# Mutating a nanobody against an ArsR-type helix-turn-helix protein

The target is a bacterial HTH arsR-type domain-containing protein.

Target sequence: MHAFDVLGDPVRRRILELIADDEKTSGAVSDVIRAEFGISQPAVSQHLKVLRENGFATVRIDGARRLYAVETEPLRDIDAWLGQFRRFWTPRLDALATEIARGRREKRLSGEDKTDPKQGSDR

Starting nanobody, numbered sequentially along the chain: QVQLVESGGGLVQAGGSLRLSCAASGFTVGDYTQAWYRQAPGKEREWVAAITKSGGETKYADSVKGRFTISRDNAKNTVYLQMNSLKPEDTAVYYCYVYVGEEYWGQGTQVTVSA

Structure prediction before any mutation:
Amino acid sequence: MHAFDVLGDPVRRRILELIADDEKTSGAVSDVIRAEFGISQPAVSQHLKVLRENGFATVRIDGARRLYAVETEPLRDIDAWLGQFRRFWTPRLDALATEIARGRREKRLSGEDKTDPKQGSDR
Amino acid sequence: QVQLVESGGGLVQAGGSLRLSCAASGFTVGDYTQAWYRQAPGKEREWVAAITKSGGETKYADSVKGRFTISRDNAKNTVYLQMNSLKPEDTAVYYCYVYVGEEYWGQGTQVTVSA
């Protein structure tokens, strides 16, 4: 399932928000999601399964507890994809990055290194 | 100090209407999802309605859909439950709910619908 298909569901986005700062048990997540969305326990369990199977969440065993935590890698992939559009809301940073790359390129050609920055260098 | 205080409950005849209020403090209601639950004597708490953060989308239990309306007044930091066409089956203590780092419940307000 594509990352945007996984995150297109508001329940799955909310689950990731709930576990973003702290790991939580499936029960703790379920209590909040059932209250906020009015969906069944099996429906919450299915959303957690989709998040796990698509790499957005992990489960860690800590004694008798099973703790859900967010996985950052697919979120970084989404963030990288958004980087190609950042000039629409951070044009000064884009312009600065371009000037830095030109400076490095001019340094290399005059006996110093000159390299264009990647679009993703906004990190 | 998240607090939720329900009011507006009372005794009403079947077919009548009541509006419940949930006055919130310690958070801004527009930034979080709020829900209403109810609990009849000897029964488990039952989810009734919710209103999402920001966009304010609403959801309802099938048993109240078309009769109850949840709404929010950001200026008063208050959530409402408008209950129309009330039935004896709607008799319960009504609670409002929010999750702000942890779960918070109000004290409840009694609604009694006489036949």

All structures and effects described here are computed, and none is measured experimentally.

## Tyr97Asn

Tyr97, in the nanobody's CDR3, rests against target Ala35. What happens with a small, polar asparagine there?

Result: The mutation is predicted to impair binding severely, and the starting design is retained. No reliable complex emerges. Asparagine probably cannot fill the space that tyrosine occupies against the target helix.

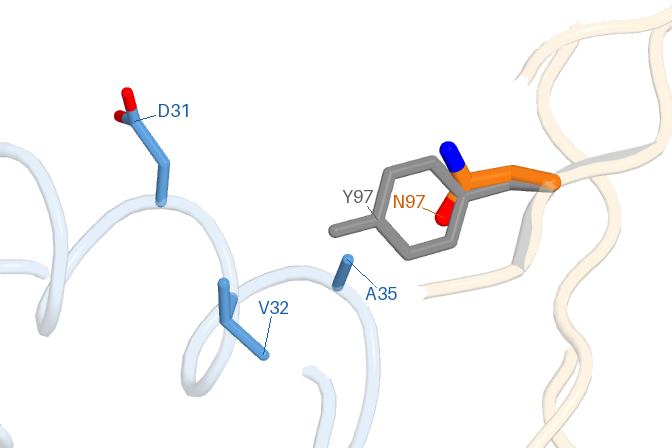
Tyr97Asn laid onto the earlier pose near target Asp31, Val32 and Ala35, with the old side chain gray, the new one orange and target residues blue. Each close-up shows one of several predicted models, with close polar atoms joined by dashes; the description keeps to bonds found in a majority of the models.

## Thr52Gln

Thr52, in CDR2, makes no consistent contact with the target. How does glutamine compare?

Result: This mutant is expected to enhance affinity and becomes the best design so far. Gln52 hydrogen bonds to the backbone of target Glu36. Its longer side chain likely bridges a gap that threonine cannot.

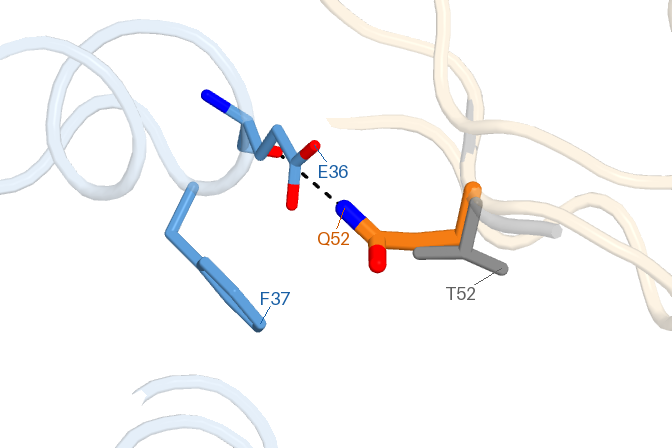
Thr52Gln with target Glu36 and Phe37.

## Ala50Val and Lys59Gln

In CDR2, Ala50 grazes target Ala35 and Glu36, while Lys59 lies against target Phe37. What do valine and glutamine do in their places?

Result: The pair is predicted to be strongly deleterious and is dropped. The mutant has no dependable docking arrangement. Valine may crowd the helix, or glutamine may cover Phe37 less well than lysine's long carbon chain, but the two effects cannot be separated.

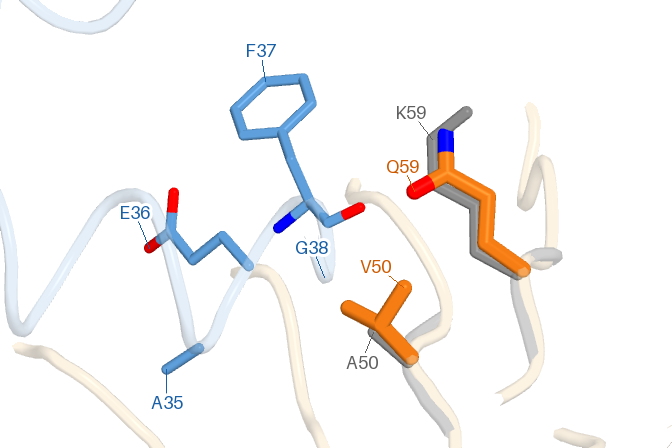
Ala50Val and Lys59Gln laid onto the earlier pose near target Ala35, Glu36, Phe37 and Gly38.

## Lys53Arg and Ser54Gly

Lys53, in CDR2, forms a salt bridge with target Glu17 and sits near the like charge of target Arg14. Its neighbor Ser54 has no lasting contact. How do arginine and glycine fare?

Result: Together they are predicted to improve binding, and both join Gln52 in the best design so far. The contacts do not explain the gain: Arg53 has the same partners as lysine, and Gly54 has none. Arginine might pair better with Glu17, or glycine might relax the loop.

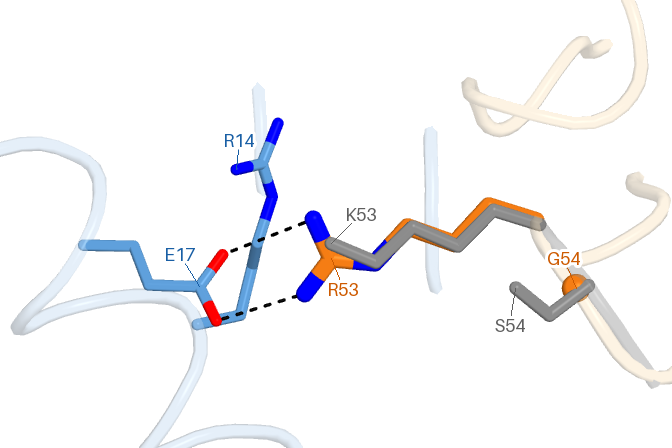
Lys53Arg and Ser54Gly with target Arg14 and Glu17.

## Tyr97Phe and Tyr99Pro

In CDR3, Tyr97 meets target Ala35, and Tyr99 covers target Leu18 and Val32. What follows from substituting phenylalanine and proline?

Result: These mutations are expected to reduce affinity greatly, so neither is kept. The mutant cannot be placed on the target with confidence. Proline removes a broad ring from a hydrophobic patch and restricts the backbone, though the lost hydroxyl at 97 could also be responsible.

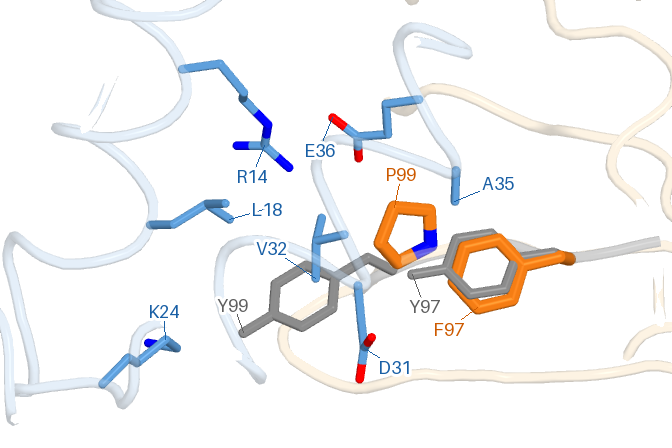
Tyr97Phe and Tyr99Pro laid onto the earlier pose near target Leu18, Val32 and Ala35.

## Ala50Phe and Tyr99Val

Ala50 lightly touches target Ala35 and Glu36, and Tyr99 lies over target Leu18 and Val32. What if the first grows to phenylalanine and the second shrinks to valine?

Result: The combination is predicted to impair binding sharply and is discarded. No convincing complex forms in the model. Phenylalanine may be too bulky at 50, valine too short at 99, or both.

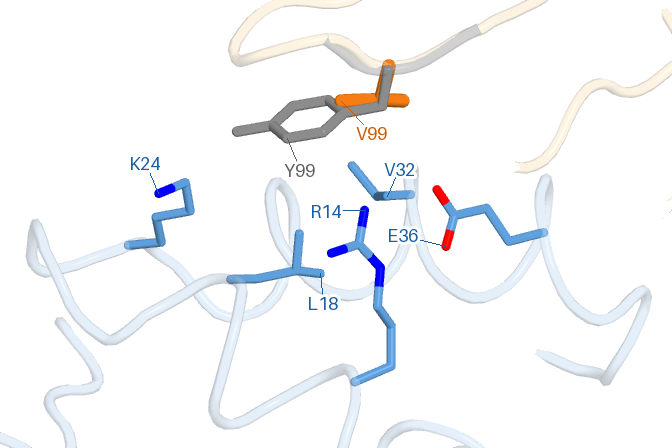
Tyr99Val laid onto the earlier pose near target Leu18 and Val32.

## Gln52Leu and Tyr99Ile

Gln52 hydrogen bonds to the backbone of target Glu36, while Tyr99 contacts target Leu18 and Val32. How does the binder respond to leucine and isoleucine at these positions?

Result: This mutant is predicted to be highly deleterious, and the best design so far stands. Its placement on the target is uncertain. Leucine's side chain cannot form the hydrogen bond, and isoleucine offers less surface than tyrosine, so either could contribute.

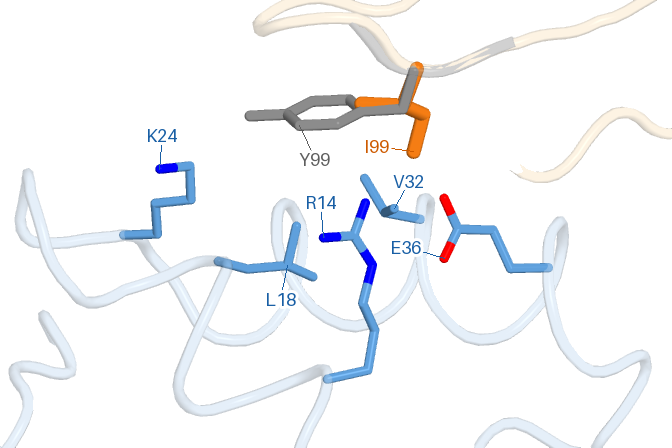
Tyr99Ile laid onto the earlier pose near target Leu18 and Val32.

## Thr33Tyr

Thr33, in CDR1, sits against target Glu36. What is the effect of a tyrosine here?

Result: Tyrosine is expected to reduce affinity substantially, so threonine stays. No trustworthy binding mode appears. Since threonine already reaches the helix, a large ring probably lacks room.

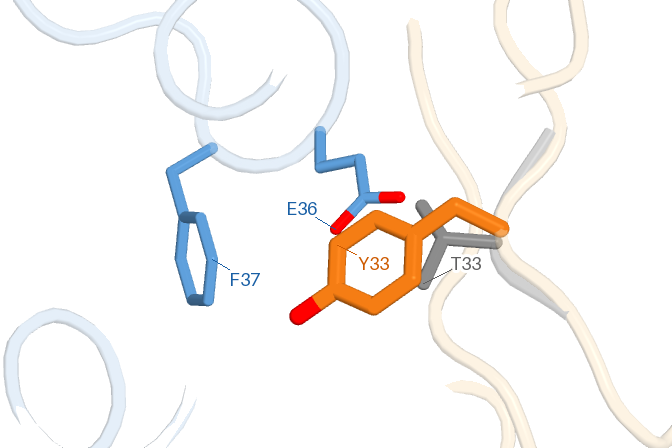
Thr33Tyr laid onto the earlier pose near target Glu36 and Phe37.

## Tyr97Leu and Glu103Arg

Tyr97 contacts target Ala35, and Glu103, also in CDR3, holds a negative charge near target Asp31. What comes of leucine at 97 with arginine at 103?

Result: The double mutant is predicted to impair binding heavily and is set aside. It has no well-defined position on the target. Arginine could in principle attract Asp31, so losing Tyr97 seems the likelier cause, although neither mutation is isolated.

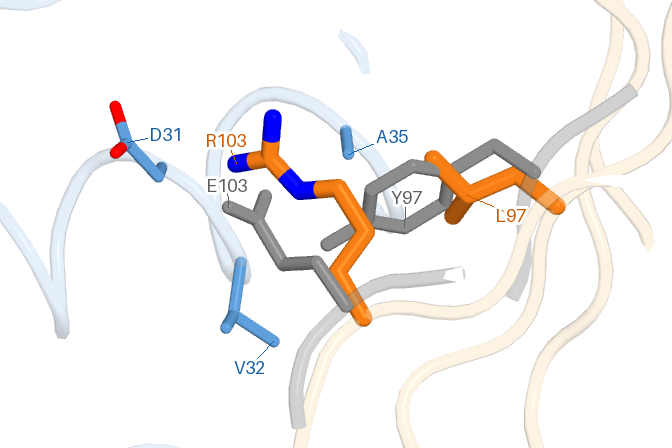
Tyr97Leu and Glu103Arg with target Asp31, Val32 and Ala35.

## Glu103Ser

Glu103 lies close to target Asp31, another acidic residue. What does a small, uncharged serine do?

Result: Serine is predicted to be beneficial and enters the best design so far, alongside Gln52, Arg53 and Gly54. Ser103 only brushes target Val32, so the gain probably comes from relieving repulsion with Asp31.

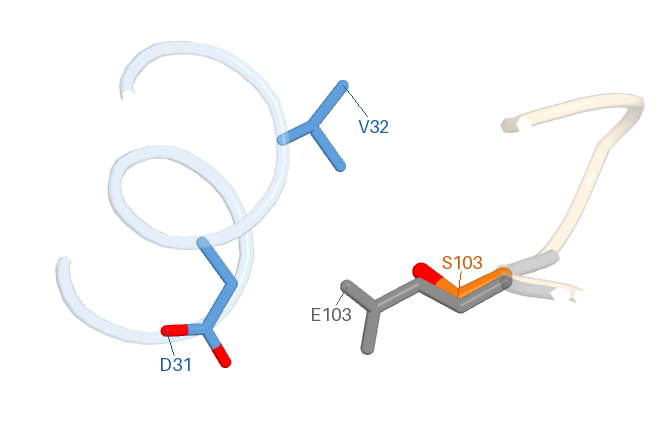
Glu103Ser with target Asp31 and Val32.

## Arg53Asp

Arg53 pairs with target Glu17 while lying near target Arg14. What happens when its charge is reversed?

Result: The reversal is expected to reduce affinity markedly, and arginine remains. The model finds no credible complex. Aspartate might complement Arg14, but it gives up the salt bridge and would repel Glu17, which appears to be the more important partner.

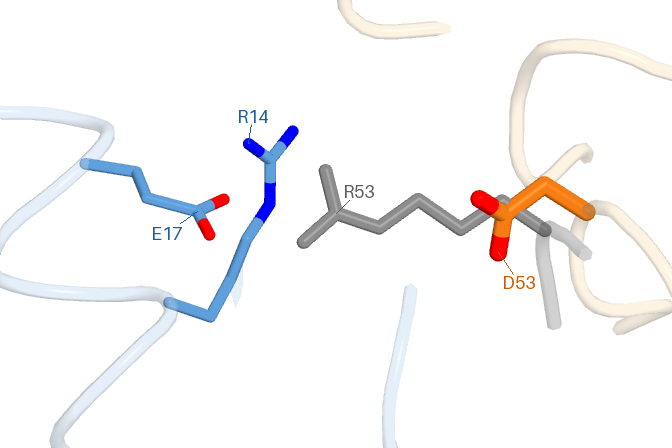
Arg53Asp with target Arg14 and Glu17.

## Ala50Arg

Ala50 makes only glancing contact with target Ala35 and Glu36. How does a long, positive arginine fare?

Result: Arginine is predicted to be very deleterious and is not adopted. The mutant lacks a reliable docked structure, despite the possibility of pairing with Glu36. Space here is probably tight, which also fits the double mutants containing valine or phenylalanine at 50.

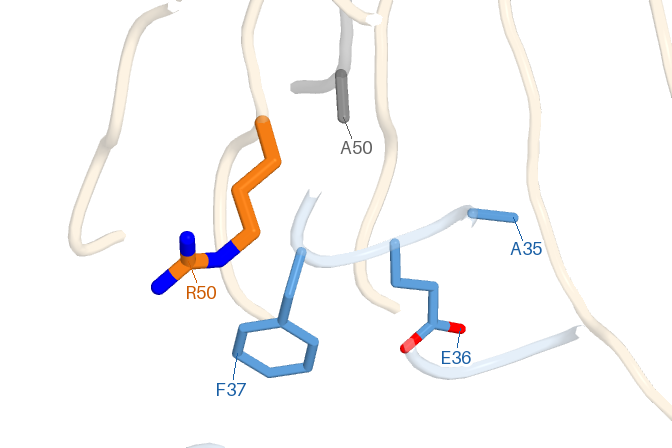
Ala50Arg with target Ala35, Glu36 and Phe37.

## Ser103Asn

Ser103 just reaches target Val32. What does asparagine do in its place?

Result: The mutation is predicted to be roughly neutral, and the best design so far keeps serine. Asn103 makes the same faint contact with Val32. Both residues are uncharged, supporting the idea that removing glutamate's charge is what matters.

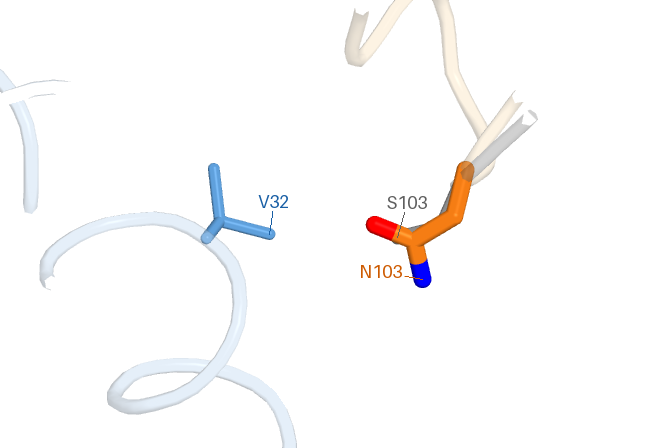
Ser103Asn with target Val32.

## Ala35Phe

The nanobody's own Ala35, in CDR1, is in slight contact with the target's Ala35. What if the nanobody residue becomes phenylalanine?

Result: Phenylalanine is predicted to impair binding greatly, so alanine is retained. No confident fit is found. The added ring likely obstructs the helix's close approach to the nanobody.

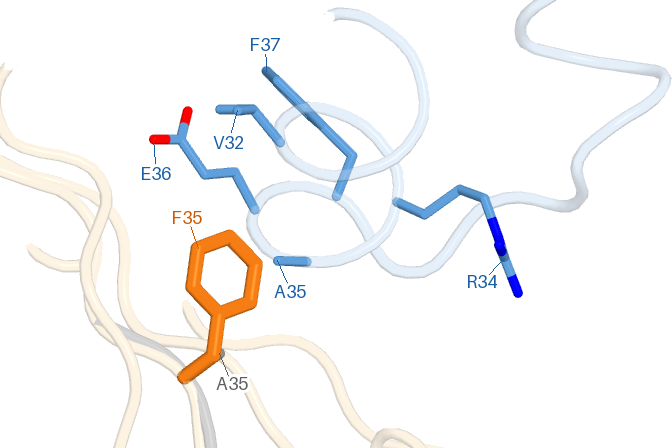
Nanobody Ala35Phe laid onto the earlier pose near target Val32, Arg34, Ala35 and Glu36.

## Tyr97Phe

Tyr97 leans on target Ala35. What is the effect of removing only its hydroxyl group?

Result: Even this small change is expected to reduce affinity by a wide margin, and it is not carried forward. Phe97 contacts target Asp31, Val32 and Ala35, but the interface rearranges. The nanobody's Ala35 now presses on target Ala35, its Tyr37 hydrogen bonds to the backbone of target Asp31, and its Trp47 meets target Arg34.

Meanwhile, Trp47 loses both its packing and its backbone hydrogen bond with target Ala35, and Arg53 is no longer near target Arg14. The new contacts apparently do not compensate. Tyrosine's hydroxyl may help maintain the original arrangement, although no hydrogen bond from it to the target is seen.

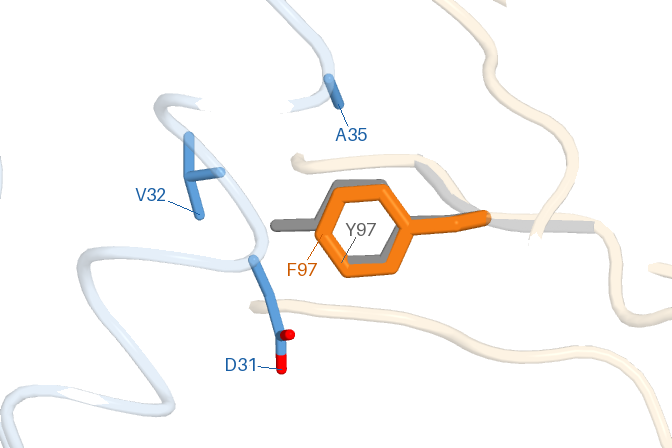
Tyr97Phe with target Asp31, Val32 and Ala35, the earlier binder laid onto the new pose.

## Arg53Tyr

Arg53 forms a salt bridge with target Glu17, close to target Arg14. How does an uncharged, aromatic tyrosine compare?

Result: Tyrosine is predicted to be strongly deleterious, and arginine stays. Tyr53 scarcely reaches Glu17, and the salt bridge is gone. As with aspartate, avoiding the like charge of Arg14 seems not to repay that loss.

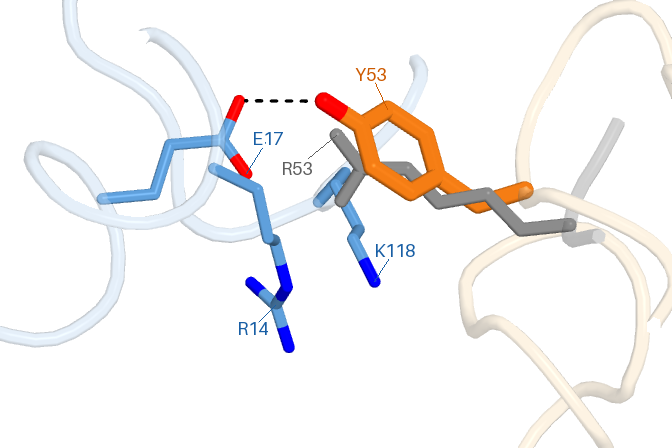
Arg53Tyr with target Arg14 and Glu17.

## What this target wants from a binder

The best design overall carries Thr52Gln, Lys53Arg, Ser54Gly and Glu103Ser. It has a confidently modelled interface and is predicted to bind far better than the starting nanobody.

Final sequence: QVQLVESGGGLVQAGGSLRLSCAASGFTVGDYTQAWYRQAPGKEREWVAAIQRGGGETKYADSVKGRFTISRDNAKNTVYLQMNSLKPEDTAVYYCYVYVGESYWGQGTQVTVSA

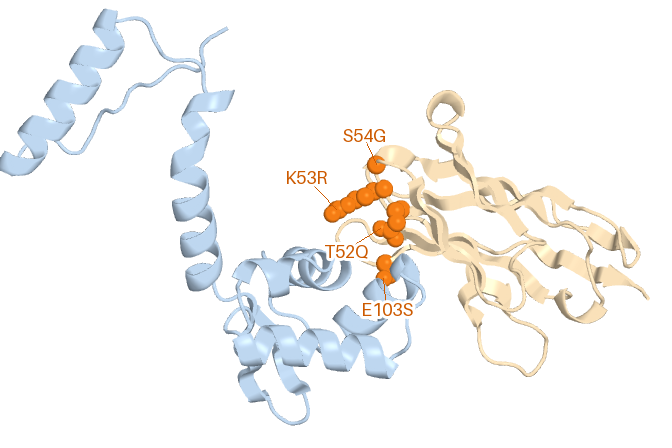
The final complex, with the target pale blue, the binder pale orange and side chains that differ from the start as orange spheres.

The predictions favor a close fit around target Ala35 through Gly38. Nanobody Tyr97 and the framework residues Tyr37 and Trp47 pack around target Ala35, with Trp47 also bonding to its backbone and contacting Gly38. Thr33 meets target Glu36, while Gln52 and Lys59 rest on target Phe37. Tyr99 covers target Leu18 and Val32; every mutant replacing it is predicted to bind much worse, though each carries a second mutation.

For polar contacts, the predictions favor a side chain at nanobody position 52 that can hydrogen bond to the Glu36 backbone, a positive residue at 53 for Glu17, and uncharged serine or asparagine at 103. They argue against bulky residues at nanobody positions 33, 35 and 50, a negative charge beside target Asp31, and replacing Tyr97, even with phenylalanine.